# Substitutions in a helical minibinder against a bacterial mRNA interferase

The target is a bacterial mRNA interferase, or possibly one domain of it: MGVVTDVAVSRGDIFLVALNPTRGQEIRKTRPCVVVSPDELNAHMGTFIVAPLTTGAYPYPFRVPCSFQGKEGHVVPDQLRTVDRERLVKRLGTLPNDTLHQLLTILQEMFAF

The starting design is a minibinder of 67 residues: SELEELRREFRRAVAGSSPDRRRFARGEFAIFADLLEKAIRRGGPARGLELVIEFLRRIIRRAEALS

The site centres on a hydrophobic patch formed by target Leu41, Met45, Ile49 and Leu80, with polar and acidic groups around it. The binder's second helix lays Ile31, Phe32 and Leu35 across this patch. Along the same helix, Asp34 and Lys38 hydrogen-bond to target Thr82, and Arg42 forms a salt bridge with target Glu86. The third helix brings Arg47, Leu51, Val52 and Phe55 against the target stretch from Pro38 to Met45.

Every structure and binding effect here is computed, not measured. Each mutant is compared with its parent, the best design up to that point.

## 1. F32K

Once F32K is made, the predicted interaction with the target is undermined. Binder Phe32 rests on target Leu41 and Ile49, and the lysine mutant cannot be placed reliably. Putting a charge against these aliphatic side chains probably costs solvation energy as well as the ring's packing. The starting design remains the parent.

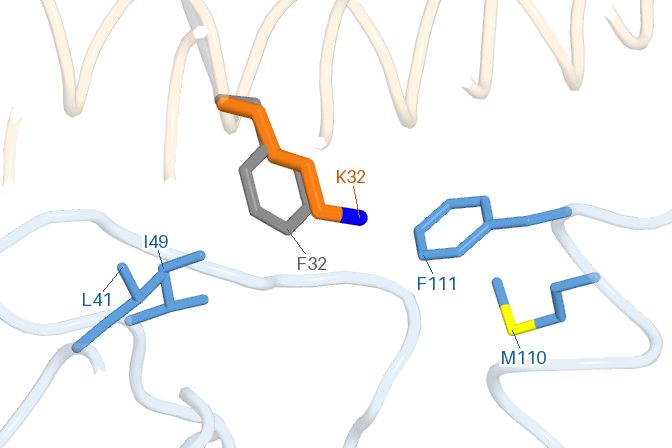
F32K, with the old side chain in gray, the new one in orange, and target Leu41, Ile49, Met110 and Phe111 in blue. Throughout, dashed lines are the polar contacts of just the one model drawn; a bond that most other predictions lack is treated as absent in the text.

## 2. K38L/R62H

The K38L/R62H mutant is predicted to bind more weakly than the parent, and is set aside. Binder Lys38 lies against target Thr47 and hydrogen-bonds to target Thr82, including its backbone, whereas binder Arg62 has no steady partner. The mutant's binding mode is uncertain. Leucine's inability to donate those hydrogen bonds is a plausible cause, though the substitutions are not separated.

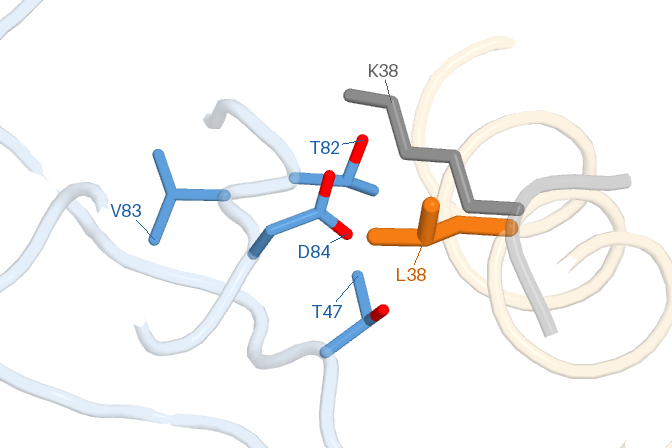
K38L, superposed on the parent's pose, beside target Thr47, Thr82, Val83 and Asp84.

## 3. F32L/V52Y

With F32L/V52Y applied, computed binding is reduced. The binder side chain facing target Leu41 and Ile49 shrinks, while the compact valine against target Met45 becomes a bulky phenol. No dependable complex emerges, so a cavity at 32 and crowding at 52 both remain possible. Neither substitution is kept.

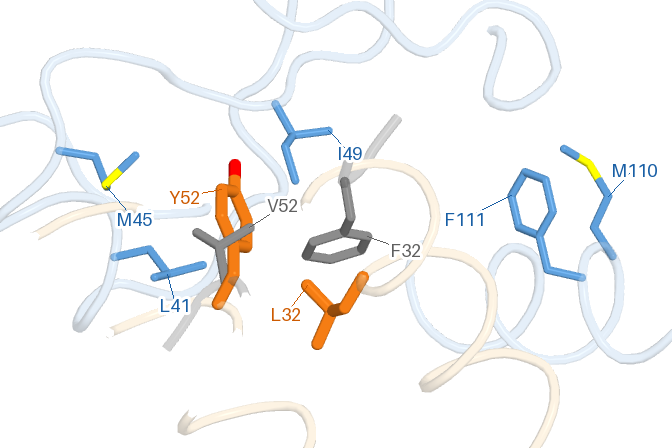
F32L/V52Y with target Leu41, Met45, Ile49, Met110 and Phe111.

## 4. F32Y/F55K

For F32Y/F55K, binding is expected to fall, so the parent stands. Both binder phenylalanines touch target Leu41, with Phe55 also covering target Pro38. Adding a hydroxyl and a charge together may make this face too polar, but without a trustworthy pose the loss cannot be assigned to either.

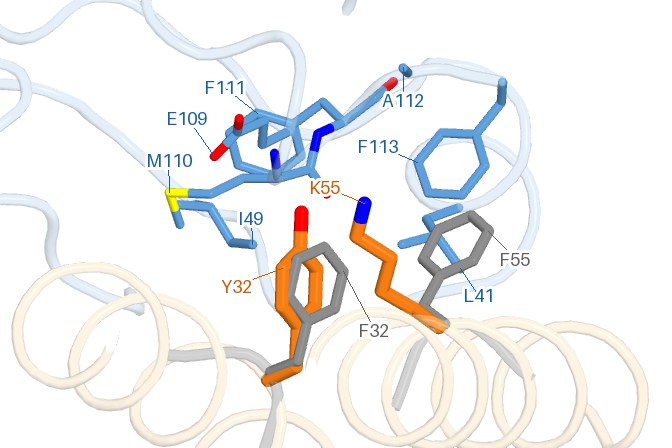
F32Y/F55K, overlaid on the parent's pose, with target Leu41, Ile49 and Glu109 through Phe113.

## 5. D34E/R62P

Making D34E/R62P weakens the modelled interaction, and the pair is dropped. Glutamate lengthens the binder side chain that hydrogen-bonds to target Thr82. Binder Arg62 has no steady contact to lose, but proline removes a backbone amide hydrogen and could distort the third helix. Either might be responsible, and the mutant's contacts are unresolved.

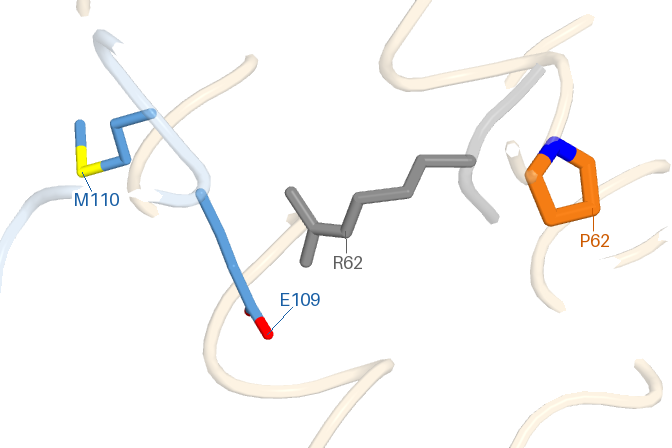
R62P, placed on the parent's pose, near target Glu109 and Met110.

## 6. K38N

The K38N mutant is expected to show weaker binding than the parent. It has no well-defined pose, but this time the loss belongs to binder position 38 alone. Asparagine can donate hydrogen bonds, yet is probably too short to lie along target Thr47 and reach target Thr82. It also lacks the positive charge, as did leucine. Lysine stays.

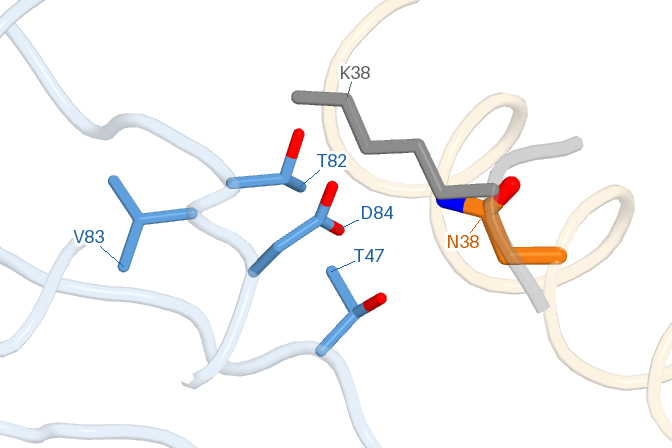
K38N alongside target Thr47, Thr82, Val83 and Asp84.

## 7. L51F

With L51F in place, predicted binding is reduced. Binder Leu51, in the third helix, sits against target Glu40 and His44. Phenylalanine is also hydrophobic, so the difficulty may be the size and rigidity of its ring, although there is no reliable structure to confirm this. Leucine is retained.

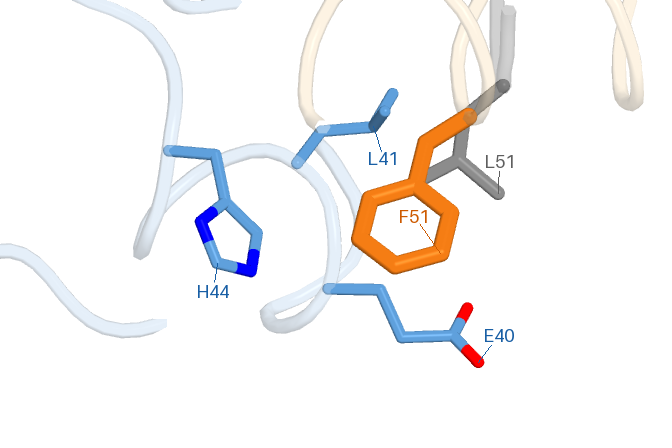
L51F with target Glu40, Leu41 and His44.

## 8. R42Y/F55L

For R42Y/F55L, binding is expected to fall, and the parent is unchanged. Binder Arg42 touches target Gly46 and pairs with target Glu86, a salt bridge that tyrosine cannot make. Leucine at 55 offers less surface to target Pro38 and Leu41. The mutant does not dock convincingly, and either loss could contribute.

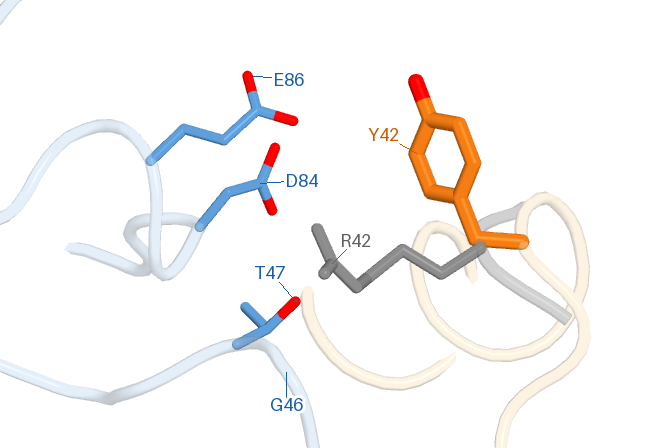
R42Y next to target Gly46, Thr47, Asp84 and Glu86.

## 9. F24R

Once F24R is made, the computed interaction is strengthened. Binder Phe24, early in the second helix, has no lasting contact with the target. Arginine just grazes target Glu109, Met110, Phe111 and Ala112, while binder Ile31 loses its contact with target Arg81. Such light contacts hardly explain the gain, though a flexible cation may suit the neighbourhood of target Glu109 better than an unpartnered ring. This mutant becomes the parent.

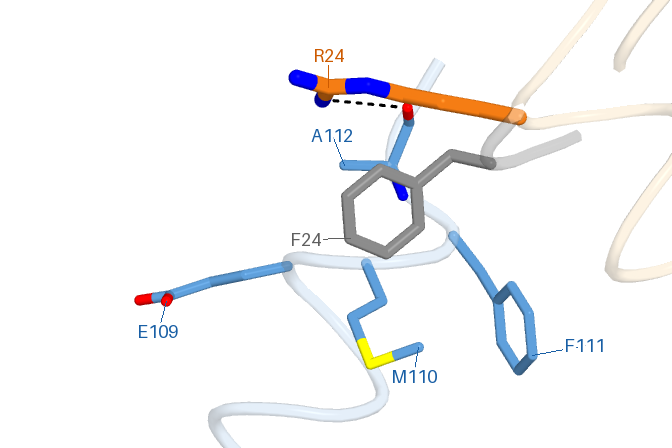
F24R with target Glu109, Met110, Phe111 and Ala112.

## 10. E28R/R42D

The E28R/R42D mutant is predicted to bind far more weakly than the parent, and is discarded. Both substitutions reverse a charge in the second helix. Binder Glu28 lies against target Phe111, and aspartate at 42 would put an acid where arginine paired with target Glu86. Repulsion there is a reasonable inference, but no pose is secure and E28R may share the blame.

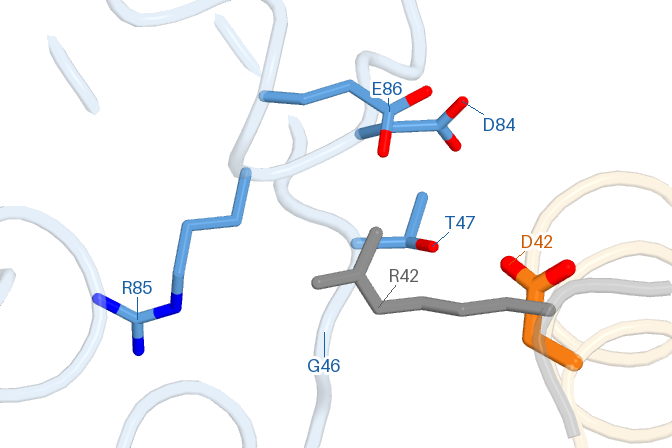
R42D near target Gly46, Thr47, Asp84, Arg85 and Glu86.

## 11. R21Q/G44S

With R21Q/G44S applied, modelled binding is enhanced. Binder Arg21 leans on target Phe113, a contact glutamine does not hold steadily in this mutant. In the loop after the second helix, Ser44 brushes target Gly46, where glycine had no consistent contact. These changes leave the improvement largely unexplained. Both substitutions are carried forward.

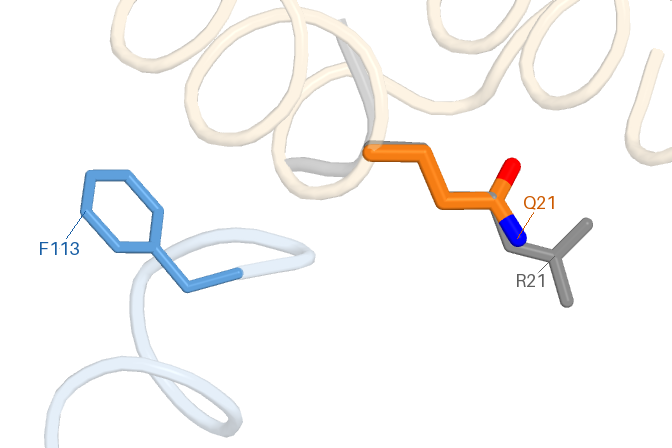
R21Q beside target Phe113.

## 12. A39G

For A39G, binding is expected to fall sharply. The methyl group of binder Ala39 meets target Met45, and without it the complex is poorly defined. Glycine removes that packing and tends to loosen a helix, and this parent apparently cannot compensate. The mutant is not kept.

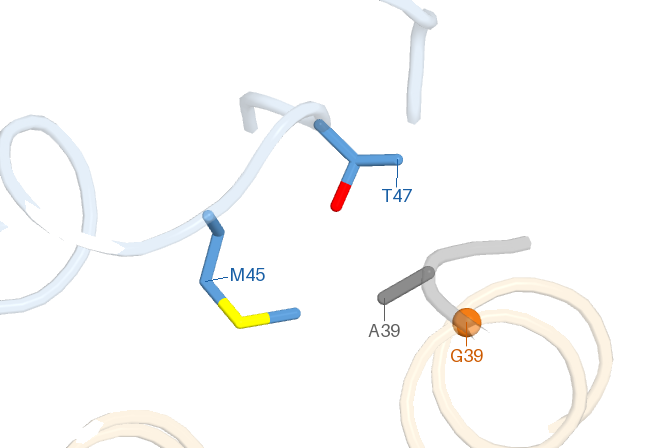
A39G with target Met45 and Thr47.

## 13. L35W/R47E

Introducing L35W/R47E severely undermines the predicted interaction. Binder Leu35 nestles among target Met45, Thr47, Phe48, Ile49 and Thr82, where tryptophan probably lacks room. Binder Arg47 rests on target His44, and an acid there could be repelled by nearby target Glu40. With no credible pose and two changes at once, the causes stay entangled. The parent stands.

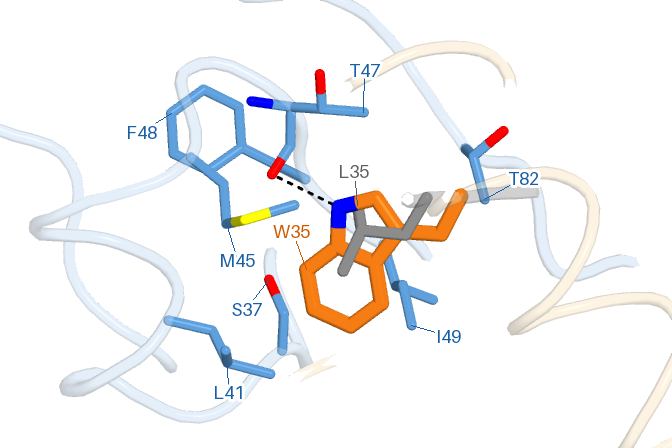
L35W among target Leu41, Met45, Thr47, Phe48, Ile49 and Thr82.

## 14. S17L/F55R

The S17L/F55R mutant is predicted to bind more strongly than the parent. Binder Ser17, in a loop, has no steady partner, but leucine there reaches target Phe113. Binder Ile59 joins it on that ring, and binder Arg24 gains a hydrogen bond to the backbone of target Ala112. Meanwhile, Arg55 gives up the phenylalanine's packing on target Pro38 and Leu41.

The new hold on the end of the target chain seems to outweigh that loss, though neither substitution can be credited alone. The pair passes into the parent.

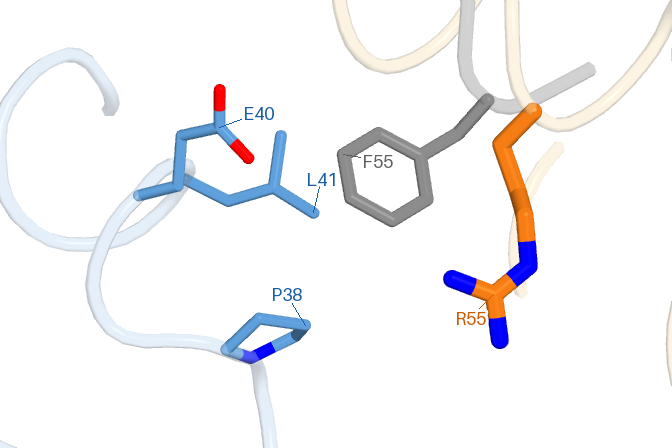
F55R with target Pro38, Glu40 and Leu41.

## 15. E28A/F32Y

With E28A/F32Y applied, predicted binding is roughly maintained. Alanine at 28 still touches target Phe111, suggesting that this contact needs no carboxylate. Binder Tyr32 keeps target Ile49 but loses target Leu41, while binder Arg55 picks up target Pro38 and a salt bridge to target Glu40. Gains and losses may roughly cancel, and the parent is retained.

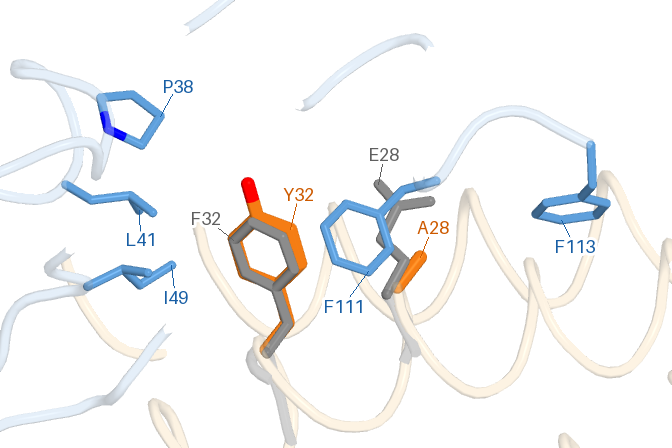
E28A/F32Y with target Pro38, Leu41, Ile49, Phe111 and Phe113.

## 16. A39G/P45S

For A39G/P45S, binding is expected to rise. Binder Gly39 only skims target Met45 and Thr47, and binder Ser45 touches target His44 as lightly as the proline did. The larger change is around target Met45, which loses binder Leu35 but gains binder Leu49 and Ser44, the latter also hydrogen-bonding to its backbone.

A39G alone was very damaging in mutant 12. Replacing the proline may let the loop settle around the methionine, but the parent has also acquired S17L/F55R since then, so the reversal cannot be attributed to P45S alone. This mutant is the new parent.

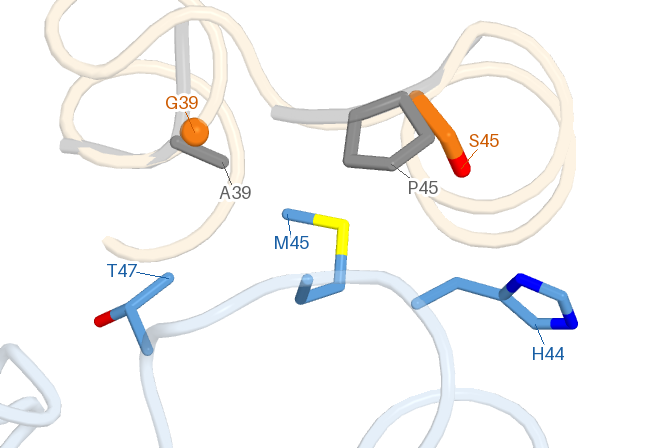
A39G/P45S beside target His44, Met45 and Thr47.

## 17. E28A/F32Y

Once E28A/F32Y is made in this parent, the modelled interaction is more or less preserved. Alanine again keeps the contact with target Phe111. Binder Phe32 now touches only target Ile49, and tyrosine adds target Leu41. Binder Arg55 again engages target Pro38 and Glu40, while binder Ile31 lets go of target Arg81. The added contacts bring no clear predicted benefit, and the pair is not adopted.

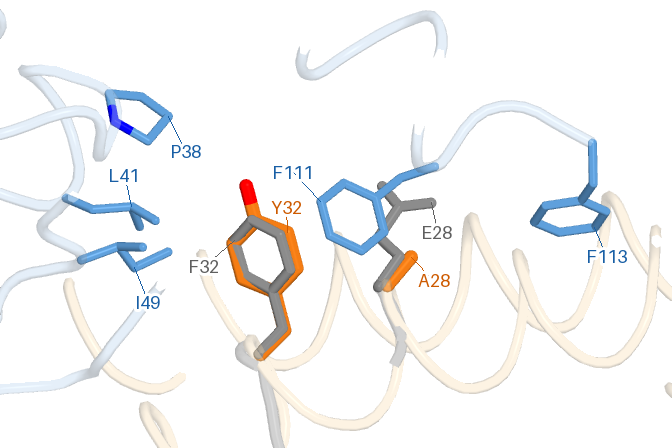
E28A/F32Y shown against target Pro38, Leu41, Ile49, Phe111 and Phe113.

## 18. D34S/S44N

The D34S/S44N mutant is predicted to show weaker binding than the parent. Serine at 34 preserves both packing and hydrogen bonding with target Thr82. Asparagine at 44 still touches target Met45 but loses the bond to its backbone. Elsewhere, binder Lys38 trades packing on target Thr82 for a backbone hydrogen bond, binder Arg42 loses a salt bridge to target Asp84, and binder Val52 leaves target Leu41. The lost polar links may explain the decline, although neither substitution is isolated. Both are left behind.

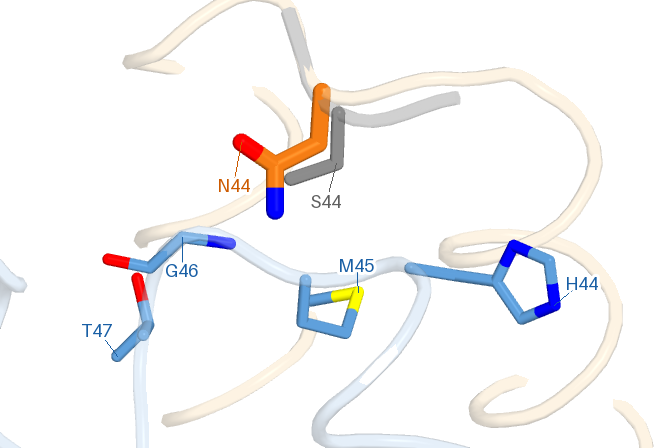
S44N with target His44, Met45, Gly46 and Thr47.

## The best design and what the target wants

Mutant 16 is the best overall, carrying S17L/R21Q/F24R/A39G/G44S/P45S/F55R relative to the start. Its interface is modelled with confidence, and its predicted binding is far better than the starting design's.

Its sequence is: SELEELRREFRRAVAGLSPDQRRRARGEFAIFADLLEKGIRRGSSARGLELVIERLRRIIRRAEALS

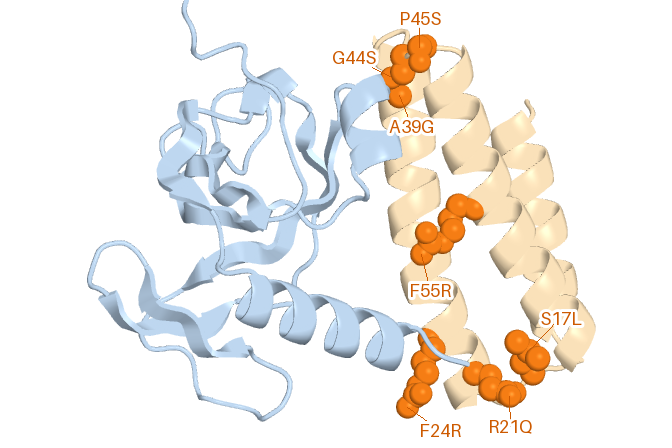
The whole final complex, with the target in pale blue, the binder in pale orange and the side chains that differ from the start as orange spheres.

The predictions favor a hydrophobic centre on the binder's second helix, with Ile31, an aromatic residue at 32 and Leu35 gathered on target Ile49. Tyrosine is tolerated at 32, at least alongside E28A. Beside this centre, they favor Asp34 and the long Lys38 hydrogen-bonding to target Thr82, and Arg42 facing target Asp84 and Glu86. On the third helix, aliphatic Leu49, Leu51 and Val52 cover target Leu41 and Met45.

The favored design also engages both ends of the site. At one, binder Ser44 bonds to the backbone of target Met45. At the other, binder Arg24 lies on target Phe111 and bonds to the backbone of target Ala112, while binder Leu17, Gln21, Ala25, Ile59, Arg62, Ala63 and Leu66 surround target Phe113.

The predictions argue against lysine at binder position 32, asparagine at 38 and phenylalanine at 51. Bulky rings at 35 or 52, loss of Arg42 and proline in the third helix also look unfavorable, though that evidence comes only from paired substitutions. Glycine at 39 depends on its surroundings, and is favored here only together with Ser45 in a parent already carrying S17L/F55R.